Interviewer: The target is the CcgAII protein from Betaproteobacteria: MNVEHEGFQESRWGDMCVSMAAEATRRCAQSYDLYVQMFSELVDLKVGGLPADIRARAIARAERWDYLSAEGRAKVQQELADGGYCSHGLDRACCPVGCGDQ

The starting minibinder is: GKYKVLRLMFDLSSDKLSEEEKKFLKENPKVLEIVKEKRKEYKKMAVQHNPESGRMFVNFYDSKGKVLSYVFLKDSPLIAISSKNGYEYYKNQ

Structure prediction before any mutation:
Amino acid sequence: MNVEHEGFQESRWGDMCVSMAAEATRRCAQSYDLYVQMFSELVDLKVGGLPADIRARAIARAERWDYLSAEGRAKVQQELADGGYCSHGLDRACCPVGCGDQ
Amino acid sequence: GKYKVLRLMFDLSSDKLSEEEKKFLKENPKVLEIVKEKRKEYKKMAVQHNPESGRMFVNFYDSKGKVLSYVFLKDSPLIAISSKNGYEYYKNQ
Repeated sequence: MNVEHEGFQESRWGDMCVSMAAEATRRCAQSYDLYVQMFSELVDLKVGGLPADIRARAIARAERWDYLSAEGRAKVQQELADGGYCSHGLDRACCPVGCGDQ
Repeated sequence: GKYKVLRLMFDLSSDKLSEEEKKFLKENPKVLEIVKEKRKEYKKMAVQHNPESGRMFVNFYDSKGKVLSYVFLKDSPLIAISSKNGYEYYKNQ
């Protein structure tokens, strides 16, 4: 939405991060790693139209809610796979939610 | 990075705990309180914890695959607890 291109406000951004984190928690299928993905994607959508310096500030603050860049998330997924974990961050051999579909 | 996540799977039907499991429960007494109550119905508990941010997911699984989730929020006095209509928020007392 482009109606909010007025000045960046730290407190409003904090409230939006709380809301996005609540949404990601609701949708994460009870996975910390999926929470991080969903929250970070929501943040990326919201900051995509901001000037670079304001975008960097918004992302830095979002790290309080465990924002991780797309590049960082790809690295984590590779590390999980190398360590025998599913994409949900659980032991692949013992995952109770059926992670063998991956 | 800061993405160093502790990942544990507890067998709640067993009275044997690894040293890592004992340490976790000692360091997280609120989770221990919940375990004492929930082990009457649930058989497994999965923990995913980022100790840097303090965000922690605790999932209880019963024998039929039903899941009850607690999300601990370091920057909030609240715990999010799953229900069939999403998450409900409670004070982290």

How does it sit?

Designer: All structures and outcomes here are computed predictions, not measurements. The binder lays its strands and loops against the target, surrounding target Tyr32 with Tyr3, Val5, Gln48, Asn50, Arg55 and Phe57. Binder Arg7 and Arg55 form salt bridges with target Asp33 and Asp66, respectively.

Interviewer: Binder Lys2, in a loop, has no steady target contact. Before I order Lys2 to Arg, does it hurt binding?

Designer: No, it's predicted to be essentially neutral. Arginine finds no lasting partner either, so the start remains our working design.

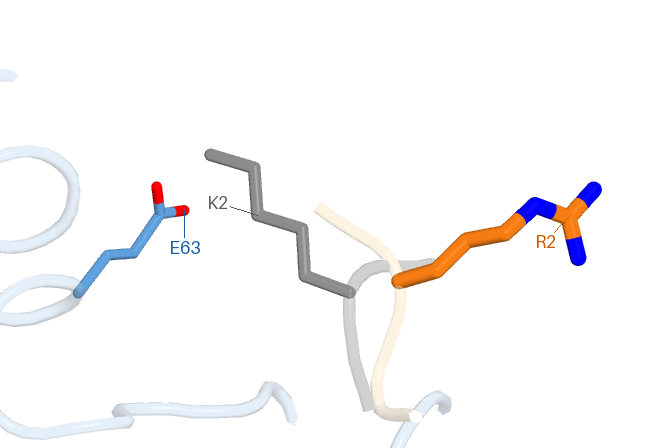
Lys2 to Arg near target Glu63, with the old side chain gray, the new one orange and target residues blue. In every panel, a dashed line is a polar contact in that particular model; the text goes by what most predictions agree on, which may be fewer bonds.

Interviewer: On strands 2 and 3, Gln48 hydrogen-bonds to the target backbone at Tyr32 and His88, and Asn59 at Gln30. Do Gln48 to Tyr and Asn59 to Ser weaken binding?

Designer: Yes, it's predicted to be far weaker, with no reliable pose. Losing those backbone bonds may unseat the binder.

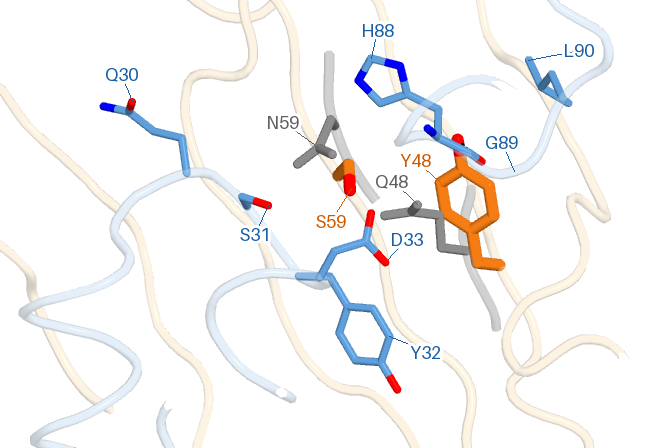
Gln48 to Tyr and Asn59 to Ser, with target Gln30, Tyr32 and His88.

Interviewer: Neither Lys2 nor strand 5's Leu78 steadily touches the target. How would you classify Lys2 to Ser with Leu78 to Tyr?

Designer: Enhancing, by prediction, and both enter the working design. Neither new residue makes steady contact, so the contacts don't explain the gain.

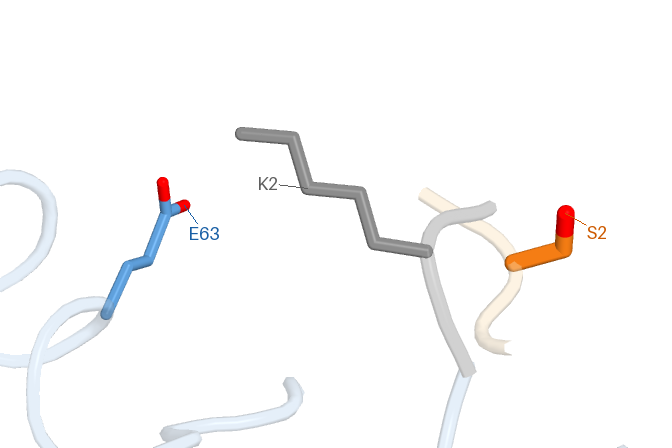
Lys2 to Ser, with target Glu63.

Interviewer: Loop residue Tyr3 lies against target Tyr32, Leu68 and Val76 and hydrogen-bonds to Asp33. Is binding preserved, improved or reduced following Tyr3 to Arg?

Designer: Improved in the model, and it's kept. Arginine hydrogen-bonds to target Tyr32 and the backbone of Asp66 and Tyr67, while still touching Leu68. Its long reach and multiple donors probably suit that loop's carbonyls. Binder Ser2 also gains a hydrogen bond to target Glu79.

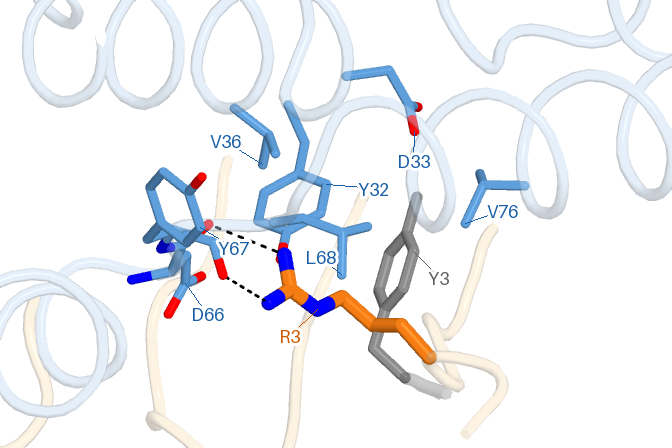
Tyr3 to Arg, with target Tyr32, Asp66, Tyr67 and Leu68.

Interviewer: Ser2 has that bond, and strand 4's Val71 rests on target Thr25. How does Ser2 to His with Val71 to Pro rank?

Designer: Below the working design in predicted binding. Histidine loses the bond. Proline still touches target Thr25, but lacks a backbone amide hydrogen and may disturb the strand.

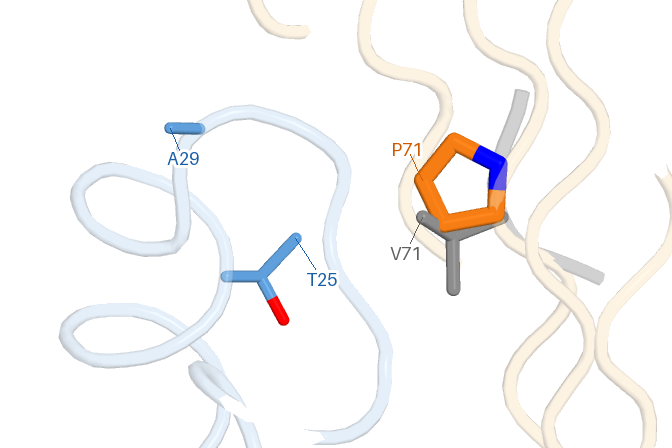
Val71 to Pro, with target Thr25 and Ala29.

Interviewer: Strand 1's Arg7 pairs with target Asp33, touches Leu80 and Tyr85, and bonds to Gly89's backbone. Strand 3's Tyr61 meets target Pro96. Would Arg7 to Glu with Tyr61 to Phe be worth keeping?

Designer: No, predicted binding falls steeply, and no dependable pose emerges. Charge repulsion from target Asp33 is a plausible cause, though the edits aren't separated.

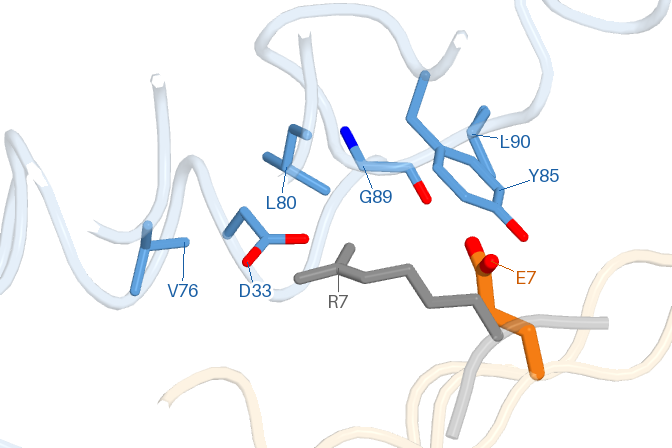
Arg7 to Glu, with target Asp33, Leu80, Tyr85 and Gly89.

Interviewer: Strand 2's Lys44 grazes target Cys94, while strand 3's Arg55 touches target Tyr35 and pairs with Asp66. Would Lys44 to Thr with Arg55 to Tyr hurt?

Designer: Yes, modelled binding suffers. Threonine has no steady contact. Tyrosine nestles among target Tyr32, Tyr35, Trp65 and Asp66, which may not repay the lost salt bridge.

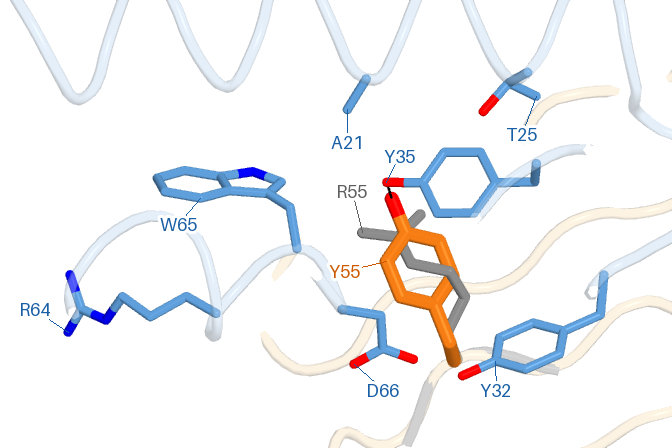
Arg55 to Tyr, with target Tyr32, Tyr35, Trp65 and Asp66.

Interviewer: Ser2 to Gln with Arg7 to Lys changes the partners of target Glu79 and Asp33. Is this a weaker binder?

Designer: Yes, far weaker by prediction, and the pose shifts. Glutamine loses the Glu79 bond, and lysine keeps only the salt bridge. Charge alone apparently doesn't reproduce arginine's packing and backbone bonding.

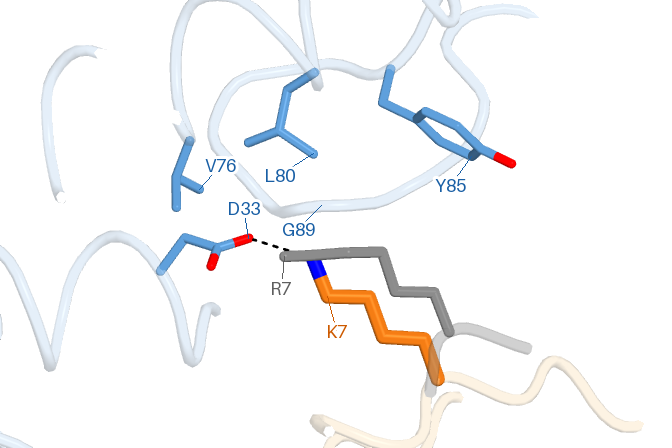
Arg7 to Lys, with target Asp33, Leu80, Tyr85 and Gly89.

Interviewer: Loop residue Val5 touches target Tyr32, and Val71 target Thr25. Is Val5 to Ala with Val71 to Leu enhancing, neutral or detrimental?

Designer: Strongly detrimental in the model. Alanine still reaches Tyr32, leucine only brushes Thr25, and bonds to target Glu79 and Gly89 disappear. The size changes may alter how the binder sits.

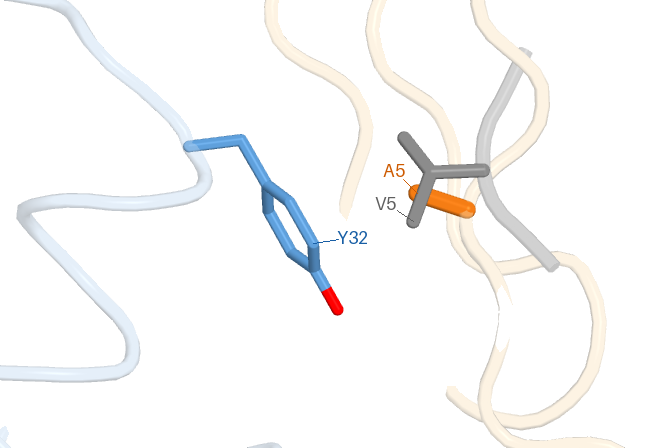
Val5 to Ala, with target Tyr32.

Interviewer: Asn59 now bonds to target Ala29's backbone, and both it and strand 4's Val67 lean on target Gln30. Is binding preserved after Asn59 to Ser with Val67 to Ile?

Designer: Preserved, as computed, though neither edit is adopted. Both new residues merely skim the target, suggesting these contacts are dispensable. That points toward the Gln48 edit in the earlier variant containing Ser59.

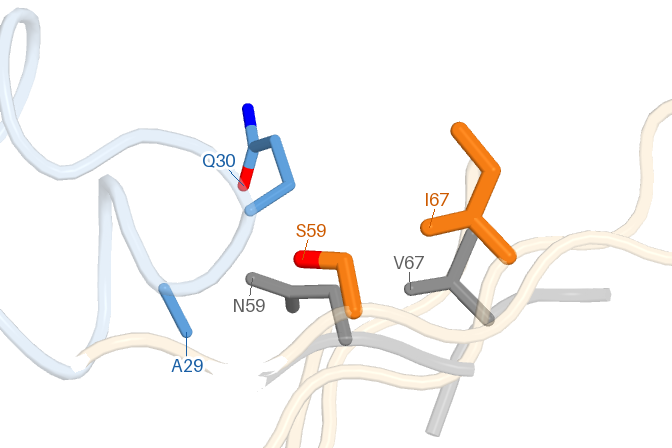
Asn59 to Ser and Val67 to Ile, with target Ala29 and Gln30.

Interviewer: Arg3 holds target Tyr32 and the Asp66 loop, and strand 6's Tyr87 covers target Thr25, Arg26 and Ala29. Where does Arg3 to Met with Tyr87 to Glu rank?

Designer: Below the working design, by prediction. Methionine lies against target Glu79 instead, and glutamate has no steady contact. Lost hydrogen bonds, lost aromatic packing or both could be responsible.

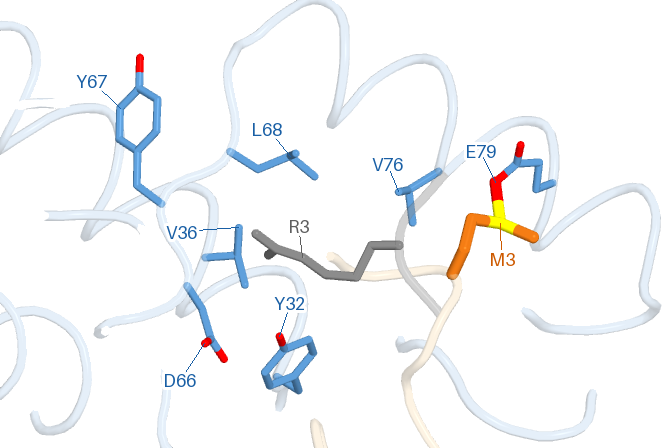
Arg3 to Met, with target Tyr32, Asp66 and Glu79.

Interviewer: Tyr61 rests on target Pro96. Would Tyr61 to Val be worth adopting?

Designer: Not especially; predicted binding barely changes. Valine leaves Pro96 and grazes target Cys94, so the ring seems optional.

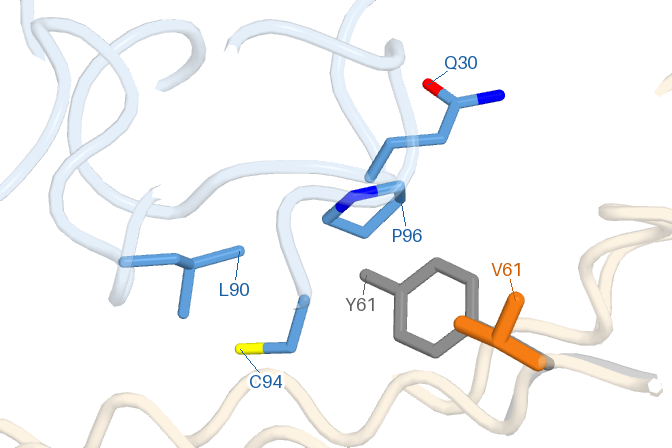
Tyr61 to Val, with target Cys94 and Pro96.

Interviewer: Val71 to Ser changes the residue against target Thr25. Before it goes on the order sheet, does it hurt?

Designer: Yes, binding is expected to suffer. Serine hydrogen-bonds to target Gln30 instead, and binder Val67 loses its contact there. The polar bond seems a poor trade for nonpolar packing.

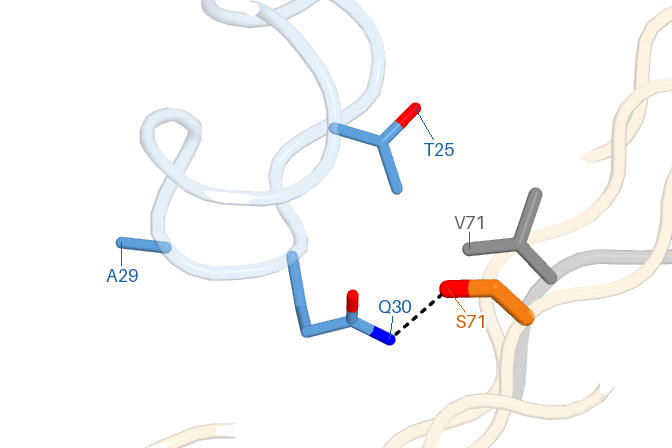
Val71 to Ser, with target Thr25 and Gln30.

Interviewer: Strand 3's Phe57 sits against target Ala29, Ser31, Tyr32 and Tyr35. Does Phe57 to Trp weaken binding?

Designer: Yes, in the model. Tryptophan reaches target Thr25, Cys28 and Gln30, but binder Ser2 and Arg3 lose their bonds to target Glu79 and Tyr32. Its bulk may displace neighboring contacts.

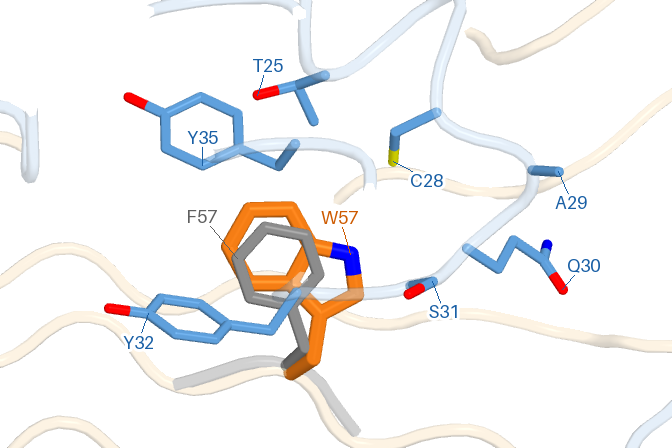
Phe57 to Trp, with target Thr25, Gln30, Tyr32 and Tyr35.

Interviewer: Strand 2's Asn50 hydrogen-bonds to target Tyr32, and Val67 touches target Gln30. How do you classify Asn50 to Arg with Val67 to His?

Designer: Severely detrimental, as computed. Arginine pairs with target Asp66 and histidine bonds to Gln30, but position 50 leaves Tyr32 and binder Arg3 loses Asp66. The arginines may compete.

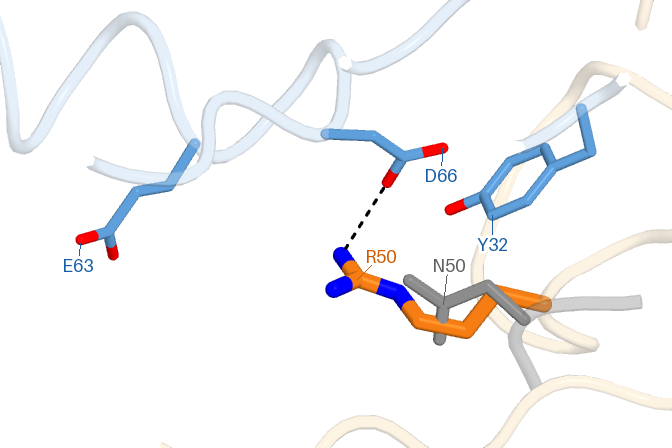
Asn50 to Arg, with target Tyr32 and Asp66.

Interviewer: With Val67 to Gln alone, at that same Gln30 contact, is binding preserved, improved or reduced?

Designer: Predicted to be preserved, so valine stays. Glutamine also leans on target Gln30, suggesting a tolerant position.

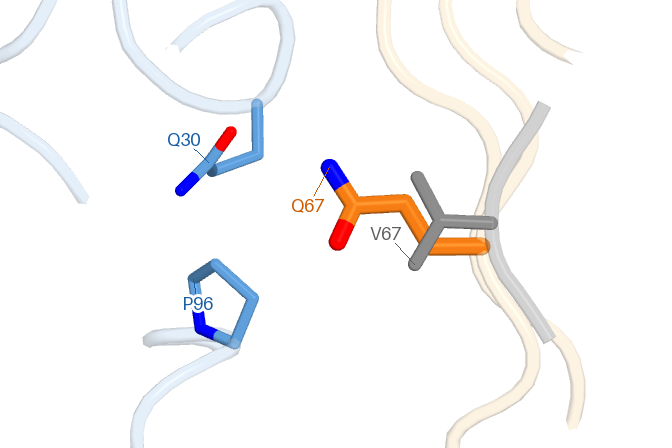
Val67 to Gln, with target Gln30 and Pro96.

Interviewer: Loop residue Ser53 hydrogen-bonds to target Asp66. How does the Ser53 to Gln variant rank?

Designer: Below the working design in modelled binding. Glutamine touches target Arg64 and Asp66 without that bond, perhaps being too long to make it.

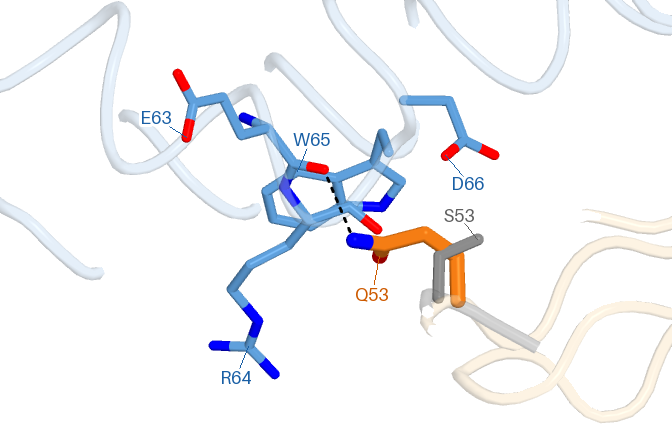
Ser53 to Gln, with target Arg64 and Asp66.

Interviewer: Val5 touches target Tyr32, while binder Tyr89, on strand 6, has no steady partner. Is Val5 to Lys with Tyr89 to Ala worth keeping?

Designer: No, predicted binding declines sharply. Lysine still meets Tyr32 and alanine finds no partner, but binder Ser2 and Arg3 release target Glu79 and Asp66. The added charge might disturb the loop, or Tyr89 might support the fold.

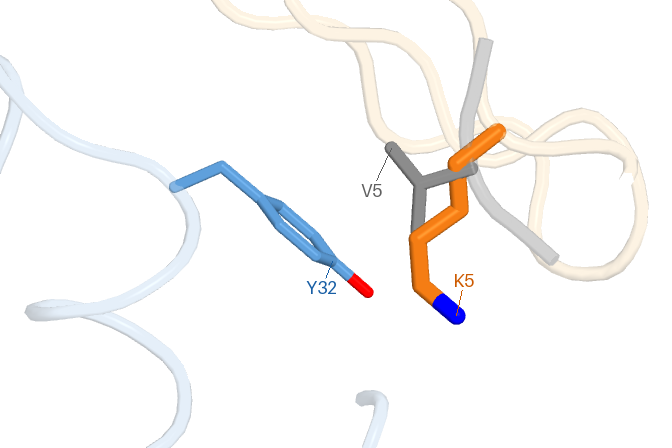
Val5 to Lys, with target Tyr32.

Interviewer: Phe57 sits against target Tyr32 and its neighbors, and strand 5's Ala80 makes no steady contact. Would Phe57 to Asn with Ala80 to Phe hurt?

Designer: No, it's actually predicted to help, and both are kept. Asparagine bonds to target Ala29's backbone and still touches Tyr32. Phenylalanine covers target Thr25, Arg26 and Ala29, and binder Arg55 gains a bond to Thr25. The smaller residue may make room for the new ring, but neither edit can be credited alone.

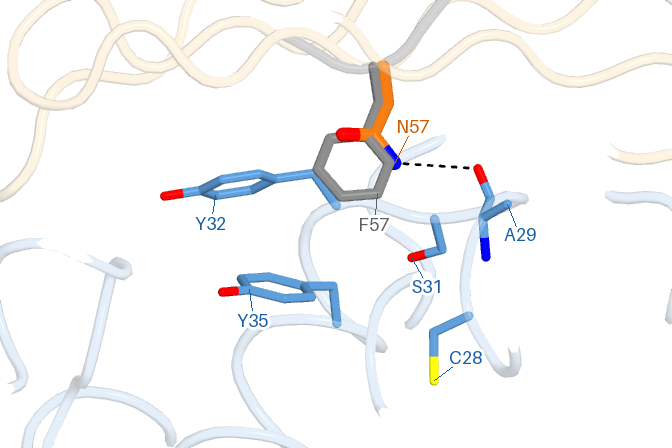
Phe57 to Asn, with target Ala29, Tyr32 and Tyr35.

Interviewer: Which design is best overall?

Designer: The one carrying Lys2 to Ser, Tyr3 to Arg, Phe57 to Asn, Leu78 to Tyr and Ala80 to Phe. It has a confidently modelled interface and is predicted to bind far better than the start: GSRKVLRLMFDLSSDKLSEEEKKFLKENPKVLEIVKEKRKEYKKMAVQHNPESGRMNVNFYDSKGKVLSYVFLKDSPYIFISSKNGYEYYKNQ

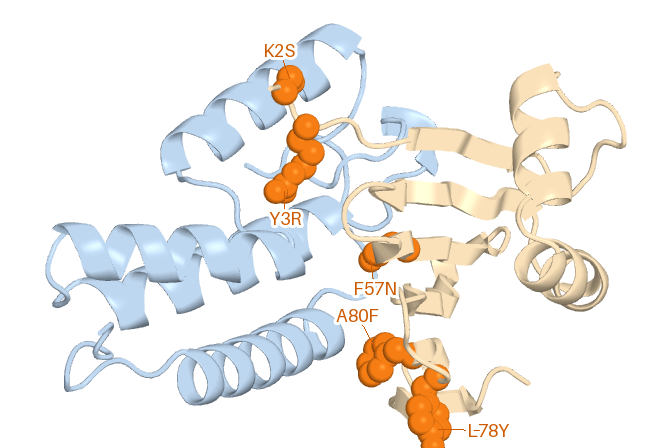
The final complex, with the target pale blue, the binder pale orange and changed side chains as orange spheres.

Interviewer: What does this target want from a binder?

Designer: The predictions favor hydrogen bonds to its backbone and acidic residues, with snug packing around its Tyr32. That means arginine at binder position 3 for the target's Asp66 loop and, judging from paired edits, at 7 for its Asp33 and Gly89. They favor short, polar Ser53, compact, nonpolar Val71, and Asn57 together with aromatic Phe80. Paired edits also argue for retaining binder Val5 and the amides Gln48 and Asn50, while positions 59, 61 and 67 tolerate some change.

They disfavor tryptophan at 57, glutamine at 53 and serine at 71, along with variants that give up Arg55 or add positive charge at 5 or 50. A new contact often fails to repay the one it displaces.